# Designing a minibinder against a MarR family regulator

A site rich in arginine and lysine poses a chemical problem: a binder must accommodate their charges while also covering the small polar and nonpolar side chains between them. Here that site belonged to a MarR family transcriptional regulator from Oscillospiraceae, possibly a single domain of it, and the binder was a 66-residue helical protein. All structures and binding effects below are computed predictions, not measurements, and may be mistaken.

Target sequence: MERDAPSRADWSRDDTVSRISRTRAAANAFLQARLARLGLGGLATSHGEILTALLARGEMQMGQLAGCIGRDPSTATALVKKLAALGYLQTRPAPHSRRAVLVSLTPQGRALEEAFSSISQQLQESYRAGIDEGELAVFRRVLSQIEENLRRATEEE

Starting binder: SDDYEDAEEFDRMYERALRVFLEYGLSEEDLDDALDDVSAYNDPDGFEAMYEFLKAYAKAIAAARQ

The two are predicted to dock like this:
Amino acid sequence: MERDAPSRADWSRDDTVSRISRTRAAANAFLQARLARLGLGGLATSHGEILTALLARGEMQMGQLAGCIGRDPSTATALVKKLAALGYLQTRPAPHSRRAVLVSLTPQGRALEEAFSSISQQLQESYRAGIDEGELAVFRRVLSQIEENLRRATEEE
Amino acid sequence: SDDYEDAEEFDRMYERALRVFLEYGLSEEDLDDALDDVSAYNDPDGFEAMYEFLKAYAKAIAAARQ
């Protein structure tokens, strides 16, 4: 059985990262199909993250929002501008800083967040088919460990 | 950082990208679709990186339509 140890050729066939990428693509396609049926085809998962953060934490500064969703300020600015242009967010000057912009949900933005939550629940129900809770818990733990290992290895350079 | 400066820098980047898309014969709707993809999936590190991704999208879209 020692001959079953992986070789360098076996590592080149390891499709773990490719599988993660394809899984992400499938989840996004699922979300996009449902968003399109609601007339929301121009929105993506990242917009939902902004809506959820604002629903959970209330009005916040643009810079704080970028931090909450783990995105660069350039990306957060793009997402906020899109949602504001569509009437889902509103912005106003911060009372304590001339350099800060406060962001909050409009009533339409609260309704949009509900739609994203519903679609997210459908996604979760769909991908659990054929997977028991214990298997999914192990998968999530392994995925988190892989992420941490890679982050640590990058910082050690 | 300065939230107002970021908003203005976005506008300047957007106008630069729009000129590129129009040069390739693409529409502003094509740019908005590309920007959605870049924002959702590429996570550019700054507005110049965002612009470079958008230029690459314009080239790819134009090539695919030929």

The binder's first helix lay along target R98–V101, T77 and K81. Its second helix reached target R24, N28, L79 and K82, while the following loop and third helix faced target R71–A78. Each trial changed the working design, the best found up to that point, and was compared with it.

## Helix 2, the loop and helix 3

In trial 1, predicted affinity was compromised by P44→H. The binder's loop proline had only grazed target D72, S74 and T75, yet with histidine no reliable bound arrangement emerged. So little contact does not explain the loss; proline's restricted backbone may have helped shape the loop. Proline stayed.

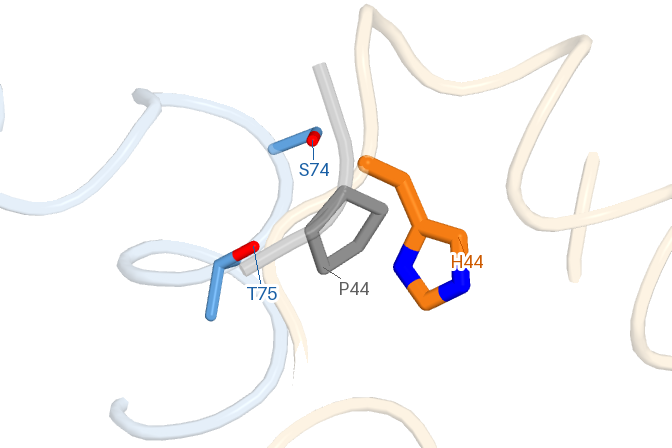
P44→H near target S74 and T75, with the old side chain in gray, the new one in orange and target residues in blue. Only one of the repeated predictions is pictured each time, with dashes for its possible hydrogen bonds; some don't hold up in repeat predictions, and the text doesn't count them.

When trial 2 introduced A40→Y into helix 2, modelled binding stayed about the same. Alanine had made a backbone hydrogen bond to target R24. Tyrosine kept it, added one to the R24 backbone and rested against target R24, N28 and T45. Meanwhile, binder S39 lost its packing with target L79, and binder D43 its packing with target R71. Gains and losses may have cancelled, and the change was not kept.

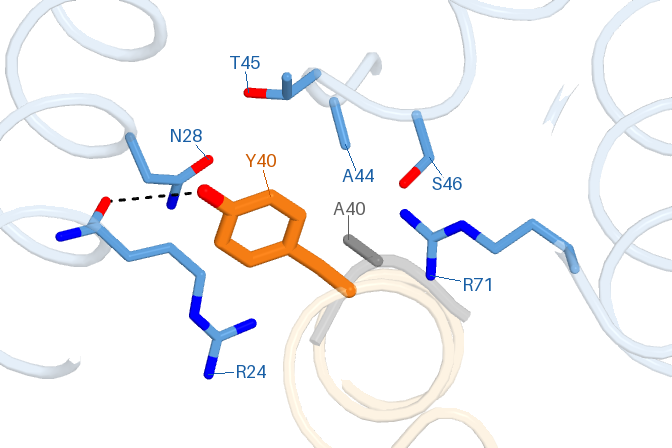
A40→Y with target R24, N28, A44, T45, S46 and R71.

Incorporating D43→W in trial 3 reduced predicted affinity. The loop aspartate had lain against target R71 and formed a salt bridge with it, whereas the tryptophan variant could not be placed with confidence. Exchanging a complementary charge for a bulky ring was a plausible cause, and aspartate was retained.

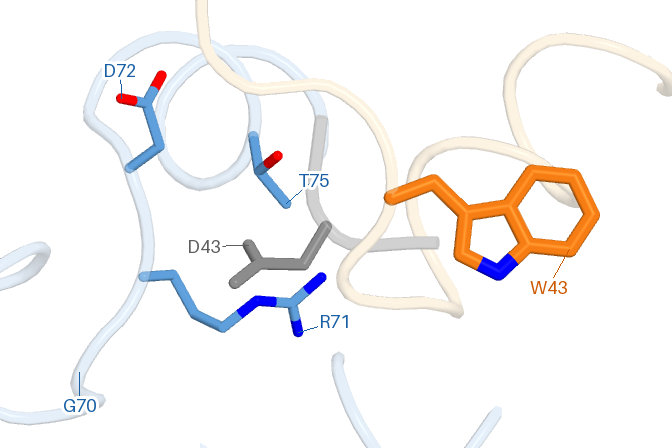
D43→W with target G70, R71, D72 and T75.

In trial 4, computed affinity fell with M50→I. The methionine in helix 3 had covered target S74 and A78; with isoleucine, the binder's placement became uncertain. Both residues are hydrophobic, so shape probably mattered: methionine is long and flexible, while isoleucine branches next to the backbone. Methionine remained.

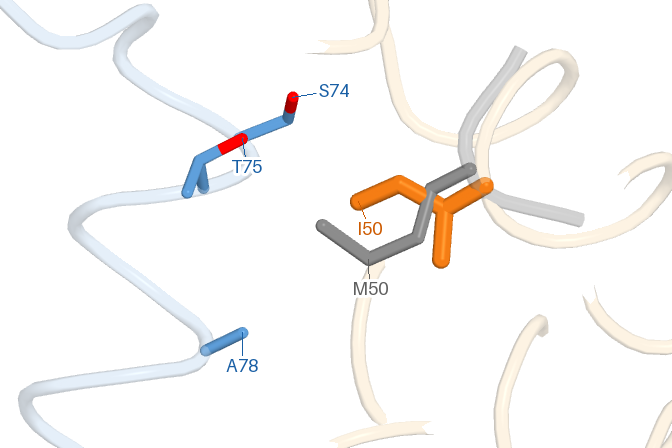
M50→I with target S74, T75 and A78.

With S39→V in trial 5, binding was predicted to improve. Like serine, valine in helix 2 made a backbone hydrogen bond to target R71 and touched target L79, although binder D43 lost its packing with R71. No new contact accounted for the gain, but a nonpolar side chain may suit the neighbouring leucine better than a hydroxyl does. V39 entered the working design.

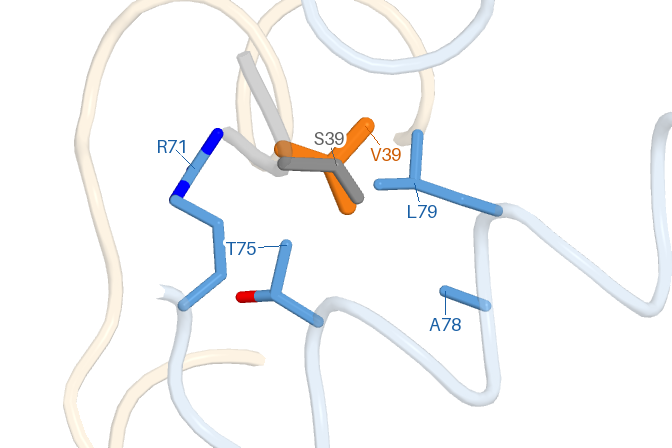
S39→V with target R71, T75, A78 and L79.

Incorporating D45→K in trial 6 left expected affinity essentially unchanged. The loop aspartate had sat close to the like charge of target D72. Lysine removed that pairing and leaned against D72, but formed no salt bridge. The apparent repulsion may have cost little, and the change was set aside.

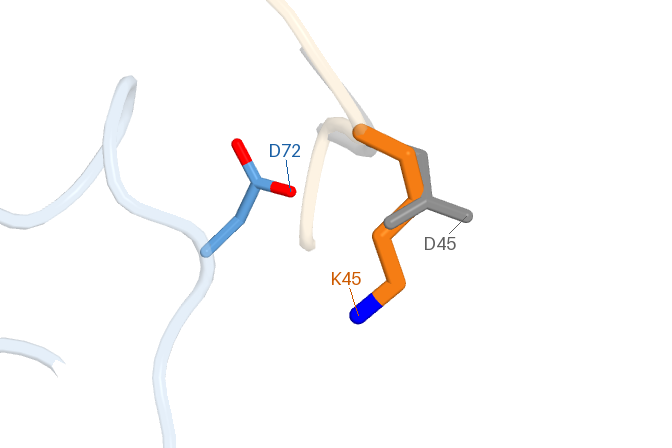
D45→K beside target D72.

## Helix 1

In trial 7, predicted affinity was severely compromised by F10→I. Both side chains contacted target T77, A78 and K81, so the contacts alone did not explain the drop. Isoleucine's branching near the backbone may have fitted this surface, or the binder's own helix, poorly. The working design kept phenylalanine.

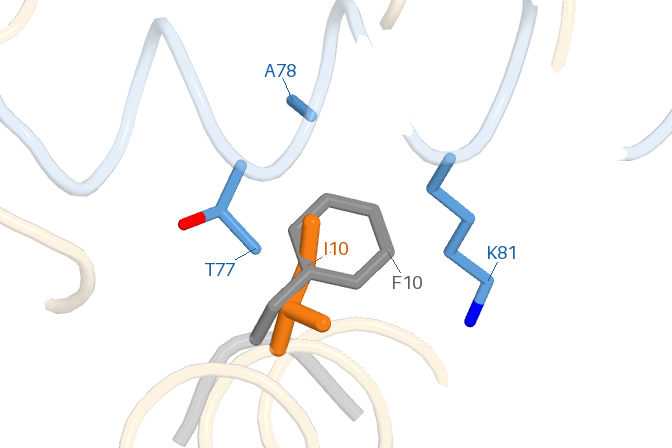
F10→I with target T77, A78 and K81.

When trial 8 introduced D2→S and F10→Q together, modelled binding weakened greatly. Serine still touched target R99 but lost the salt bridge that aspartate made in the working design. Glutamine met the same target residues as phenylalanine, T77, A78 and K81, while placing a polar amide against their methyl and methylene groups. Either change could have been responsible, and neither was kept.

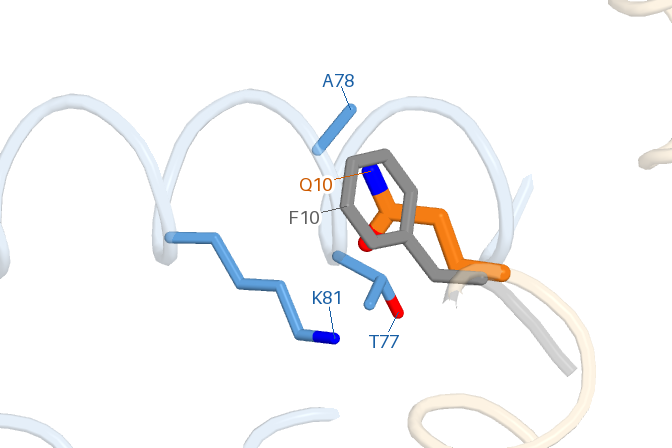
F10→Q with target T77, A78 and K81.

Incorporating D3→E in trial 9 lowered predicted affinity. Aspartate had nestled against target M62, A100 and V101, with a hydrogen bond to the V101 backbone and a backbone-to-backbone bond with target R99. Glutamate preserved these and added hydrogen bonds to target Q61 and the G63 backbone, but binder F10 lost contact with target T77. The longer side chain may have nudged helix 1 out of position despite the extra bonds. Aspartate stayed.

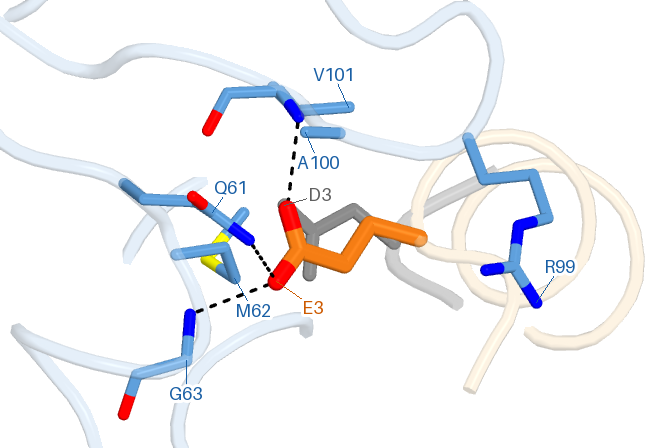
D3→E with target Q61, M62, G63, R99, A100 and V101.

In trial 10, computed affinity rose with A7→L. Alanine had scarcely reached target T77 and K81, whereas leucine settled against target M62 and K81. It probably filled spare room beside the methionine and the hydrocarbon stem of the lysine. L7 joined V39 in the working design.

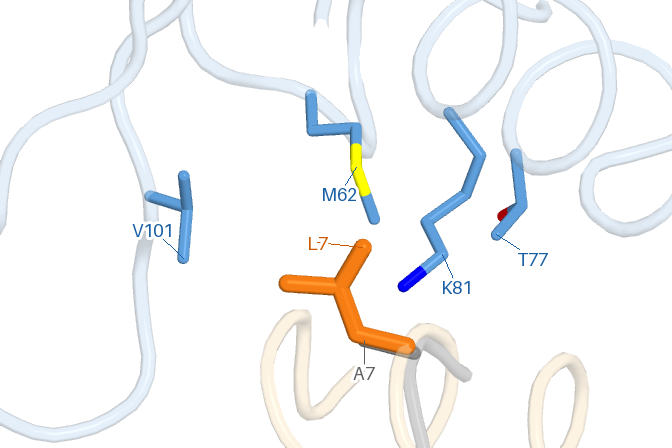
A7→L with target M62, T77, K81 and V101.

With D2→N in trial 11, binding was expected to stay about the same. Both residues lay against target R99, and in this comparison neither formed a salt bridge. The charge at this end of the binder therefore seemed dispensable, though the change was not carried forward.

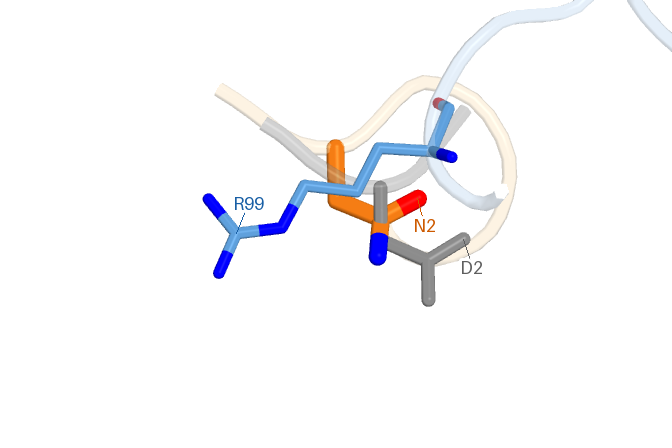
D2→N beside target R99.

## The loop and the helices on either side

Incorporating D45→Y in trial 12 did not appreciably alter predicted affinity. Tyrosine removed the negative charge near target D72 but only brushed D72 and target S74. Together with the lysine result, this suggested that binder position 45 contributed little. Aspartate remained.

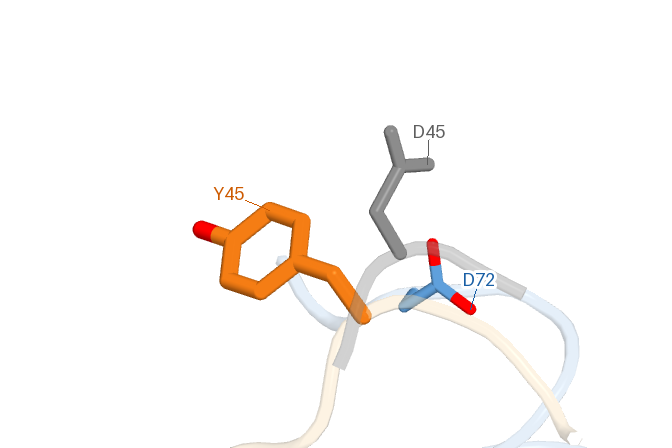
D45→Y beside target D72.

In trial 13, modelled affinity declined with the pair D3→S and D36→S. Serine at binder position 3 kept the backbone bond with target R99 and contact with target A100 and V101. However, it lost contact with target M62 and the hydrogen bonds that aspartate was now making to the target's G63 and V101 backbones. In helix 2, serine at position 36 gave up the salt bridge to target K82. Binder Y4 gained contact with target P93 and a backbone bond with R99, evidently without making up the difference. The two changes could not be judged separately, and both were dropped.

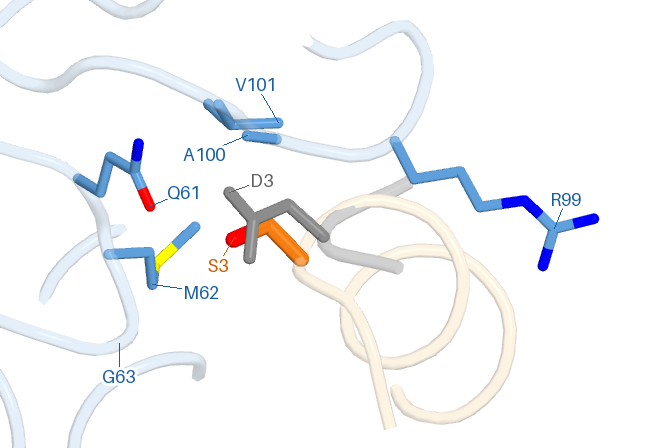
D3→S with target Q61, M62, G63, R99, A100 and V101.

When trial 14 introduced F10→L and A40→E, binding was predicted to strengthen. Leucine preserved phenylalanine's contacts with target T77, A78 and K81. Binder A40 had no consistent contact by this stage, but glutamate reached target A44 and T45, hydrogen-bonding to the backbones of target T45 and S46 and to the S46 side chain. Elsewhere, binder L7 traded target K81 for T77, binder Y41 gained a hydrogen bond to target N28, and binder M50 lost target A78.

The carboxylate may have suited the hydrogen-bond donors at the start of that target helix. Leucine, branching farther from the backbone, may have fitted where isoleucine had not. Neither change could be credited alone, and both entered the working design.

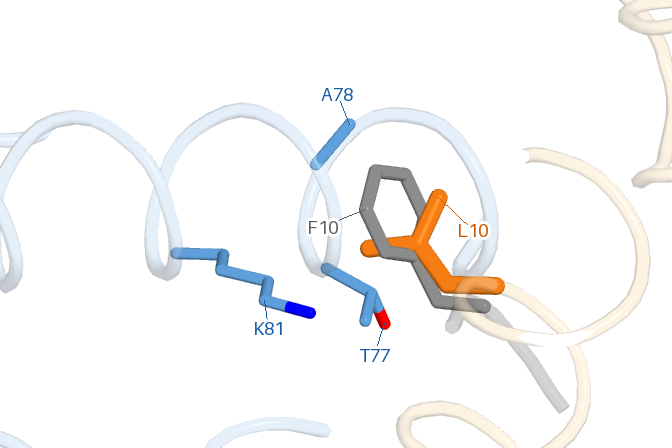
F10→L with target T77, A78 and K81.

Incorporating G46→Q in trial 15 sharply reduced predicted affinity. The loop glycine had hydrogen-bonded through its backbone to target D72 and S74, and the glutamine variant yielded no trustworthy complex. That close approach probably left no room for the side chain, or required a backbone conformation that favors glycine. Glycine was retained.

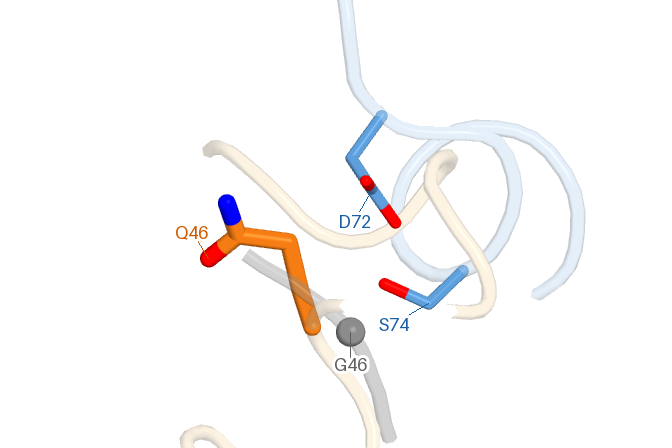
G46→Q near target D72 and S74, with the variant laid onto the earlier design's pose.

In trial 16, computed affinity was essentially unaltered by D36→N. Aspartate's salt bridge to target K82 became a hydrogen bond, and asparagine also touched target A44 and bonded to the target G42 backbone. Binder D2 gained a salt bridge with target R99, V39 a contact with target T75, and E40 another hydrogen bond to target T45. These additions may have offset the lost charge. The change was not kept.

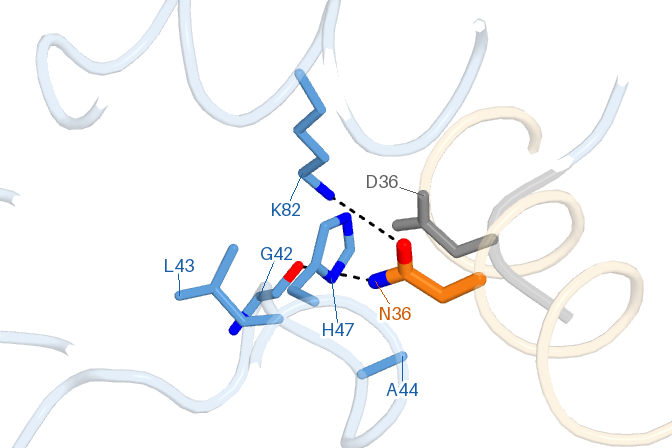
D36→N with target G42, L43, A44, H47 and K82.

## The whole interface

The best design was that of trial 14, carrying A7→L, F10→L, S39→V and A40→E. It was predicted to bind far better than the starting design, with a confidently modelled interface.

Final binder: SDDYEDLEELDRMYERALRVFLEYGLSEEDLDDALDDVVEYNDPDGFEAMYEFLKAYAKAIAAARQ

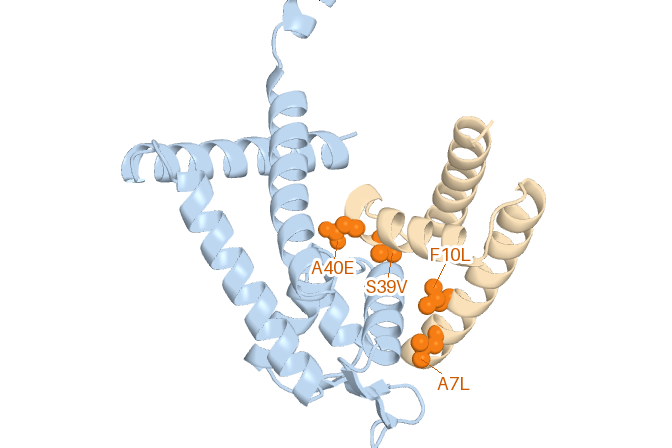
The final complex, with the target in pale blue, the binder in pale orange and side chains that differ from the start as orange spheres.

In helix 1, the predictions favored aspartate at binder position 3, near the target's G63 and V101 backbones, and leucine at 7, beside target M62. Position 10 suited phenylalanine or, alongside E40, leucine against target T77, A78 and K81. In helix 2, they favored valine at 39 next to target L79 and, as part of that same pair, glutamate at 40 reaching target T45 and S46. The loop did best with D43 opposite target R71, P44 and G46, followed by methionine at 50 over target S74. Binder Y4, D11, Y41 and F47 also contacted the target but were never varied.

Binder positions 2 and 36 tolerated asparagine, and 45 tolerated both lysine and tyrosine, without predicted gain. The predictions argued against isoleucine at 10 or 50, lengthening D3, and putting bulkier residues at loop positions 43, 44 or 46. Overall, they favored well-fitted nonpolar side chains and a compact loop, and extra hydrogen bonds alone did not guarantee an improvement.